The binder covers a patch of the archaeal hydrogenase maturation peptidase HycI where a short acidic helix, a methionine-bearing loop and a helix rich in aromatic residues meet. It is a 63-residue minibinder that lays its second and third helices on this patch and extends its tail over neighboring loops.

Target sequence: MKILMGIGNELRGDDAIGIYVAKNFKKKGWHVIQAGQVPEDFTSEIKKLRPELLVLVDAALMGLEPGEIRIVPVEKIPTVAFSTHGMPLSFFIHYVEDFVEKVVLIGIQPEQMEFGMKISPRVMKSAQWLLSILSEERWEEINTL

Starting binder sequence: SEAQLRYMSRLFRGEVSPDFLEVLLFFIIKTLGREPTPEELEEYVAANLAYMRRQGRRFGYPR

The predicted pose of the binder on its target:
């Protein structure tokens, strides 16, 4: 079984994009977690489910054009700002790698993350593309950072 | 240990989950390569609180 975890803040424009992806993703064999800004609050749930794959989706400040999507290797996480509030995302990933064989971090470059704003059109379009890619498990279509 | 987790919980004023504490303690032990002292726990918690404040300013609610 596989887990999709959405990370973000629904009150801050494009920082909601990971939650949007999680809310709109549905596929047999997958469990969906809307983690908000604190994925580390869900480690017991992940352990209980024992997934073969954990996919994380979050807005990521990668220095790219808005809407760009990348798989972020764990070694590049320190060069990227993510929307997690509780602890650096790398702490969480290193912890879960101890009992989850494969962890994939997908970053979506935001256009704006101002309080009260909706998801921008470019980022929304990219998220909808990502939803189709995830549903069809076409991993080769996502560039690595 | 349970005592370390309980101490860390007090330093966070009970505002973080047990899962959160276990992840942070795992990071501390792995980074040090040994069990932390109480002073080291305080230092890592303080650093994490600073991280939480920075992320709250960038990604959280307005003050």
């Amino acid at each position: 079984m596989k887990i999709l975890m959405g990370i973000g803040n629904e009150l801050r424009g494009d920082d909601a994009i990971g939650i949007y992806v999680a809310k709109n993703f549905k596929k047999k064999g997958w469990h969906v977690i809307q983690a908000g800004q604190v994925p580390e609050d869900f480690t017991s749930e992940i352990k209980k489910l024992r997934p073969e794959l954990l996919v994380l989706v979050d807005a990521a400040l990668m220095g790219l054009e808005p809407g760009e999507i990348r798989i972020v290797p764990v070694e590049k996480i320190p060069t990227v700002a993510f929307s997690t509030h509780g602890m650096p995302l790398s702490f969480f990933i290193h912890y879960v790698e101890d009992f989850v064989e494969k962890v994939v971090l997908i970053g979506i470059q935001p256009e704006q993350m101002e309080f009260g704003m909706k998801i921008s059109p470019r980022v929304m379009k990219s998220a909808q593309w990502l939803l189709s890619i995830l549903s069809e498990e076409r991993w080769e279509e996502i560039n690595t950072l | 240990s349970e005592a370390q987790l309980r101490y860390m919980s007090r330093l966070f004023r009970g505002e973080v989950s047990p899962d959160f504490l276990e992840v942070l303690l795992f990071f501390i032990i792995k980074t040090l390569g040994r069990e932390p002292t109480p002073e080291e726990l305080e230092e890592y918690v303080a650093a994490n609180l600073a991280y939480m404040r920075r992320q709250g300013r960038r990604f959280g609610y307005p003050r």

All structures and effects on binding described here are computed rather than measured. Each variant is made from, and compared with, the parent sequence, meaning the best design up to that point.

The first variant is Asp19Gly/Glu22Asn, in the binder's second helix. Asp19 lies against target Asp41 and hydrogen-bonds to target Thr43 and Ser44, while Glu22 only grazes target Tyr95. Engineered into the parent sequence, the pair is predicted to loosen binding. Asn22 gains a hydrogen bond to Tyr95, but Gly19 keeps none of the aspartate's bonds. That loss is the likelier cause, perhaps compounded by glycine's low helix propensity.

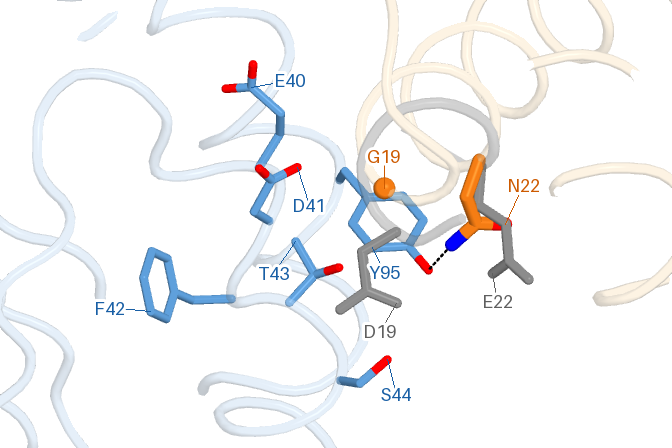
Asp19Gly/Glu22Asn near target Asp41, Thr43, Ser44 and Tyr95, with old side chains in gray, new ones in orange and target residues in blue. The close-ups each come from a single predicted structure, whose polar contacts are dashed; the discussion ignores those that don't recur across predictions.

Phe27His/Asn48Gln changes both interface helices. Phe27 rests on target Phe91, and Asn48 touches target Met87 and hydrogen-bonds to the backbone of target Gly86. Introducing the pair increases predicted affinity, and this variant becomes the parent sequence. Both new residues keep the old contacts, while binder Tyr51 and Phe59 lose hydrogen bonds. The contacts do not explain the gain, and neither mutation can be credited alone.

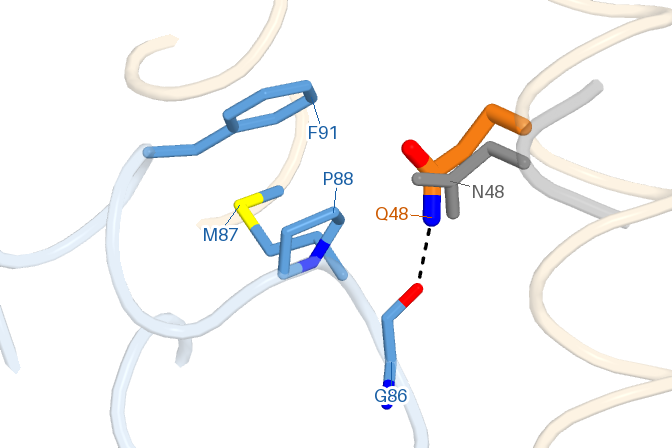
Asn48Gln with target Gly86, Met87, Pro88 and Phe91.

Phe20Lys/Phe26Tyr replaces two rings on the second helix. Phe20 sits against target Glu40, Gly86 and Met87, and Phe26 against target Tyr95 and Asp98. In the model, this change within the binding region strongly disfavors binding. Lys20 nevertheless forms a salt bridge with Glu40 and a hydrogen bond to the Gly86 backbone, and Tyr26 bonds to Asp98. These bonds may not repay the cost of stripping water from the new polar groups.

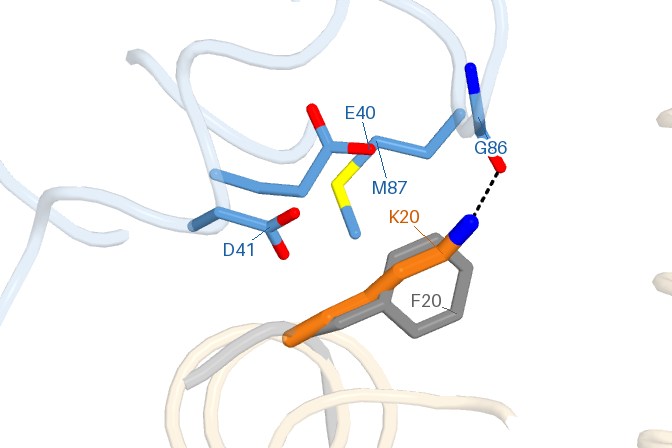
Phe20Lys among target Glu40, Asp41, Gly86 and Met87.

Val23Phe/Tyr51Met alters two neighbors of target Met87. Val23 also touches target Phe91 and Tyr95, and Tyr51 touches target Gly86 and Pro88. Built into the parent sequence, these mutations are expected to loosen binding greatly. The binder can no longer be placed reliably, so its new contacts are unknown. Phenylalanine may be too large for the valine's space, though losing the tyrosine ring could also matter.

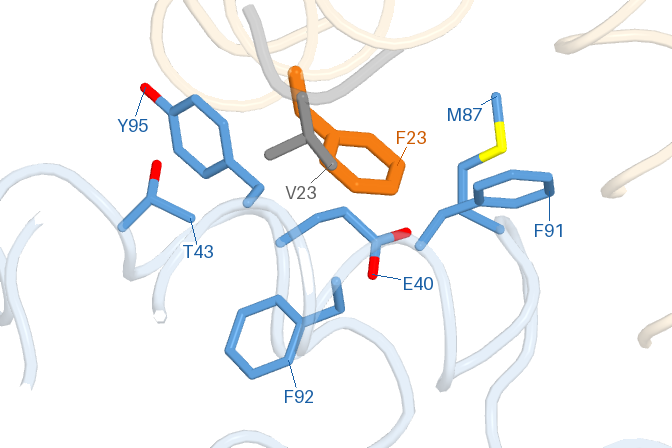
Val23Phe with target Met87, Phe91, Tyr95 and nearby residues.

In Ser17Arg/Gln48Ser, the original serine hydrogen-bonds to target Asp41, and the glutamine reaches target Gly86 and Met87. Introducing both mutations sharply decreases computed affinity. Arg17 makes a salt bridge with Asp41, but Ser48 hardly reaches Gly86 and loses both the backbone hydrogen bond and the Met87 contact. Serine is probably too short for a gap that asparagine and glutamine both span.

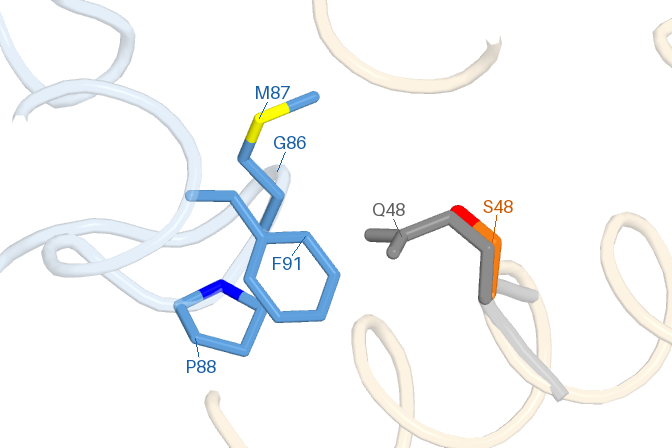
Gln48Ser beside target Gly86, Met87, Pro88 and Phe91.

Gly60Ala adds a methyl group in the binder's tail, where the glycine brushes target Arg12. The mutation has a roughly neutral influence on predicted binding and is not carried forward. Ala60 is just as marginal a contact. Binder Phe59 gains a backbone hydrogen bond to Arg12 while leaving target Phe82, Ser83 and Met113, which suggests that the tail can rearrange at little cost.

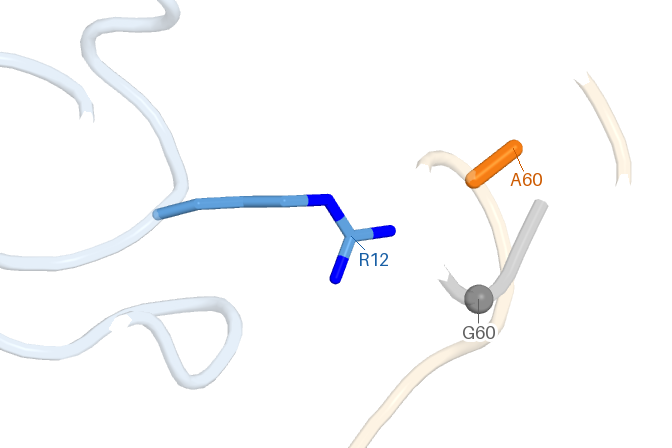
Gly60Ala near target Arg12, with the old binder laid onto the new pose.

Val23Arg/Leu24Lys puts two positive charges on the second helix. Val23 nestles among target Met87, Phe91 and Tyr95, and Leu24 lightly contacts the first two. In the parent sequence, the pair greatly loosens modelled binding, and no dependable bound structure emerges. Long, charged side chains are plausibly a poor match for this largely nonpolar patch.

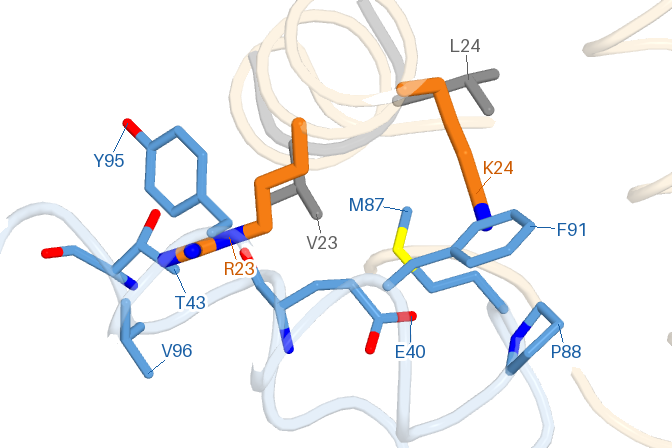
Val23Arg/Leu24Lys laid onto the parent's pose, near target Met87, Phe91 and Tyr95.

Asp19Thr changes only the aspartate that hydrogen-bonds to the backbone of target Thr43 and Ser44 and to the Ser44 side chain. Introducing it decreases predicted affinity. Thr19 bonds instead to target Asp41 and the backbone of target Glu40. A carboxylate can accept several hydrogen bonds from exposed backbone amides near the start of a helix, and a single hydroxyl probably cannot fill that role.

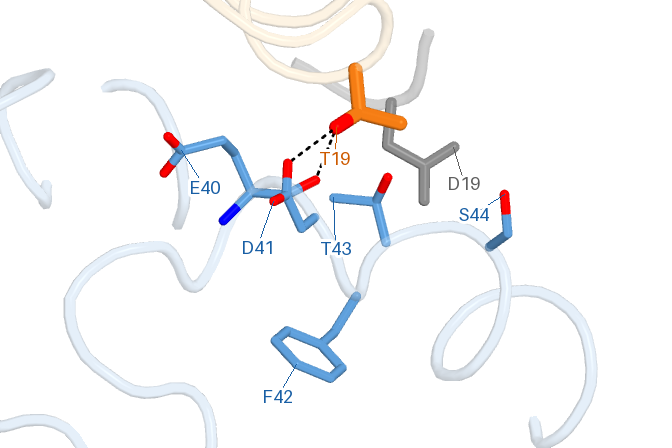
Asp19Thr with target residues Glu40 through Ser44.

Phe20Leu/Gly60Ser changes the ring lying on target Glu40, Gly86 and Met87, along with the glycine near target Arg12. The combination is computed to disfavor binding heavily. Its position on the target is too uncertain for contacts to explain why. Branched leucine may fit less well than a flat ring, but an effect of the serine cannot be excluded.

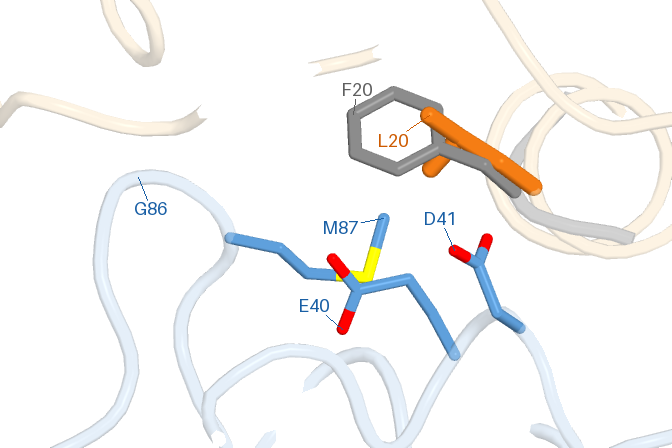
Phe20Leu with target Glu40, Asp41, Gly86 and Met87.

Val23His/His27Phe alters two residues that share target Phe91, with Val23 also meeting target Met87 and Tyr95. Engineered into the parent sequence, the pair is predicted to loosen binding severely, and it yields no trustworthy pose. Since the starting design accommodates Phe27, suspicion falls mainly on His23, which is larger and more polar than valine.

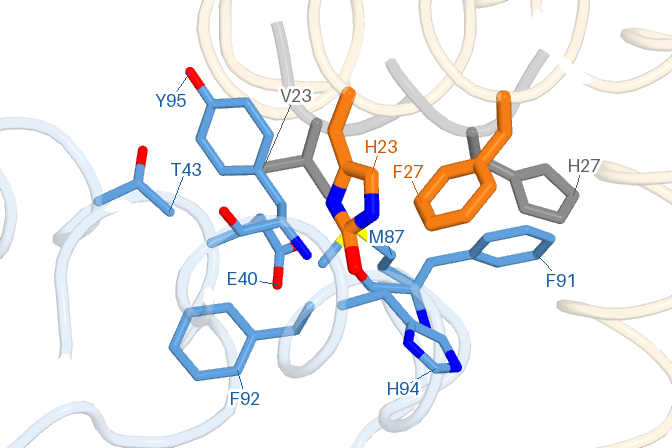
Val23His/His27Phe near target Met87, Phe91, His94 and Tyr95.

Phe20Asp/Gly56Asp replaces the ring beside target Glu40, Gly86 and Met87 and a third-helix glycine that skims target His85. Introducing the two aspartates greatly decreases expected affinity and leaves the binding geometry unresolved. Repulsion between binder Asp20 and target Glu40 and Asp41 is a reasonable guess, although Asp56 may contribute.

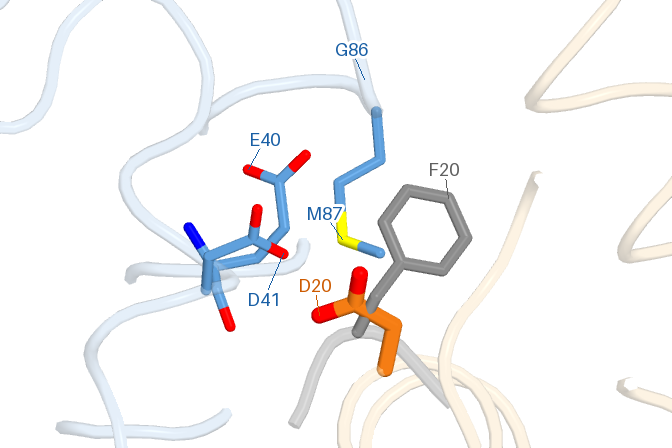
Phe20Asp laid onto the parent's pose, beside target Glu40, Asp41, Gly86 and Met87.

Leu24Gln/Phe26Ser makes the second helix more polar. Leu24 sits at the fringe of target Met87 and Phe91, and Phe26 leans on target Tyr95 and Asp98. These mutations in the binding region strongly disfavor predicted binding, and the model settles on no clear placement. Serine presumably cannot cover Tyr95 as a ring does, and losing two hydrophobic side chains might also unsettle the binder's fold.

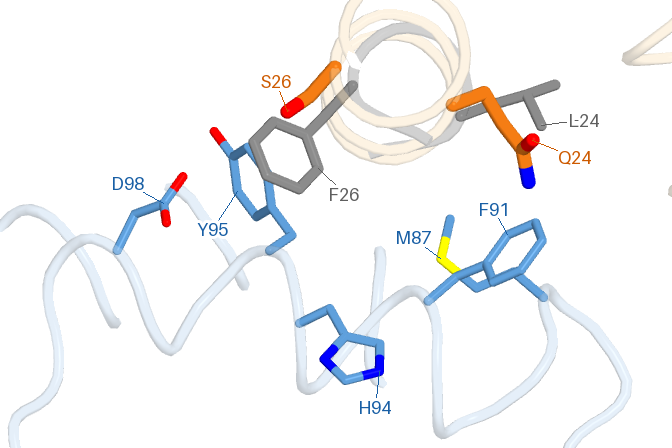
Leu24Gln/Phe26Ser with target Met87, Phe91, Tyr95 and Asp98.

Leu24Phe/His27Trp enlarges the leucine at the edge of target Met87 and Phe91 and the histidine resting on Phe91. Placed in the parent sequence, the pair loosens computed binding by a wide margin. Trp27 still contacts Phe91, Phe24 only grazes Met87, and binder Gln55 loses contact with target His85. The added bulk finds no new partners, but these modest changes do not explain so large a drop.

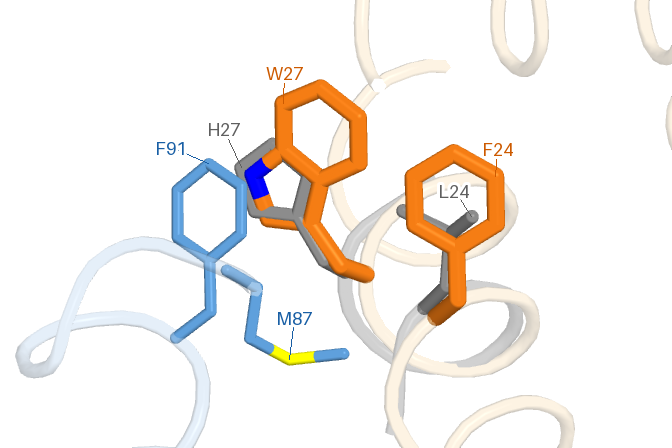
Leu24Phe/His27Trp beside target Met87 and Phe91.

Gln55Arg changes a third-helix residue that lies against target His85 and hydrogen-bonds to the backbone of target Phe82 and Thr84. Introducing it increases predicted affinity, and the variant becomes the parent sequence. Arg55 keeps the same contacts, and binder Glu22 gains a hydrogen bond to target Tyr95. The guanidinium group may be a better donor to the loop's backbone carbonyls, and its charge may suit the generally acidic target.

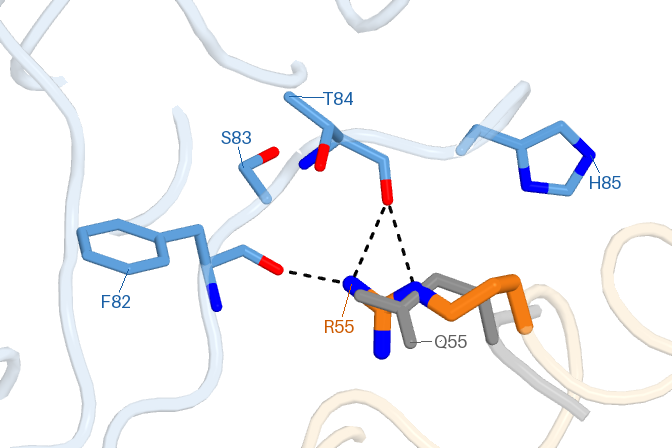
Gln55Arg with target Phe82, Ser83, Thr84 and His85.

Phe20Ala/Phe26His removes the ring on target Glu40, Gly86 and Met87 and exchanges the one on target Tyr95. The pair has an approximately neutral influence on modelled binding and is not kept. Ala20 touches Glu40 and forms a backbone-to-backbone hydrogen bond with it. His26 stays on Tyr95 and bonds to target Asp98, while binder Glu22 gains a salt bridge with target Lys47. These gains may offset the lost packing, so a ring at position 20 appears dispensable in this setting.

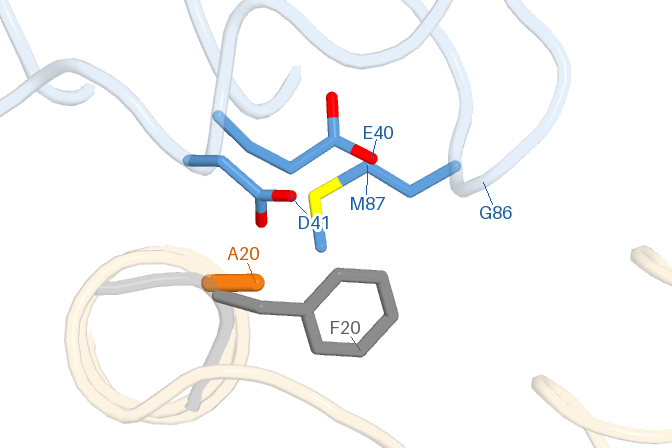
Phe20Ala among target Glu40, Asp41, Gly86 and Met87.

Asp19Asn/Met52Phe changes the aspartate bonded to target Thr43 and Ser44 and a methionine touching target Gly86. Engineered into the parent sequence, the pair is expected to loosen binding greatly. Asn19 bonds to Ser44 and the backbone of target Asp41 but loses the backbone bonds to Thr43 and Ser44. Phe52 stays on Gly86, while binder Gln48, Tyr51 and Arg55 each lose a contact with that loop. Both the missing carboxylate and crowding by the new ring could contribute.

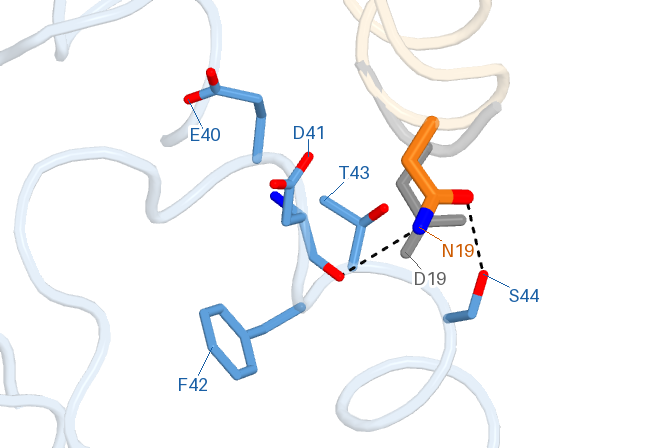
Asp19Asn with target residues Glu40 through Ser44.

The best design overall carries Phe27His/Asn48Gln/Gln55Arg. It is predicted to bind better than the starting binder, and its interface is modelled with confidence.

Final binder sequence: SEAQLRYMSRLFRGEVSPDFLEVLLFHIIKTLGREPTPEELEEYVAAQLAYMRRRGRRFGYPR

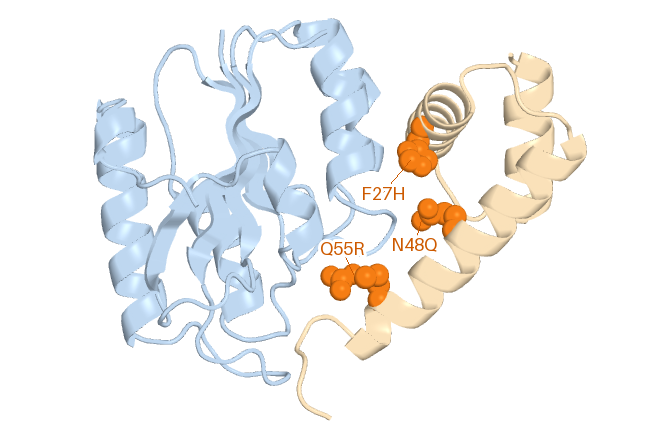
The final complex, with the target in pale blue, the binder in pale orange and the side chains changed by Phe27His/Asn48Gln/Gln55Arg as orange spheres.

On this target, the predictions favor a binder that hydrogen-bonds to exposed backbone on either side of a compact hydrophobic contact. Binder position 19 does best as aspartate, facing target Thr43 and Ser44. Position 55 prefers arginine to glutamine at target Phe82 and Thr84, the only gain traced to a single mutation. Position 48 appears to need an amide that reaches target Gly86, and the favored glutamine comes paired with histidine at binder position 27.

Between these anchors, the predictions favor small, nonpolar Val23 against target Met87, Phe91 and Tyr95, supported by binder Leu24, Tyr51 and a ring at position 26, though this evidence comes from paired mutations. Binder position 20 accepts phenylalanine, or alanine alongside His26, whereas variants with lysine, leucine or aspartate there fare poorly. The changes to avoid are added bulk or charge at binder positions 23 and 24, and trading the bonds to the target's backbone for new polar contacts, since an extra salt bridge or hydrogen bond does not by itself bring tighter predicted binding.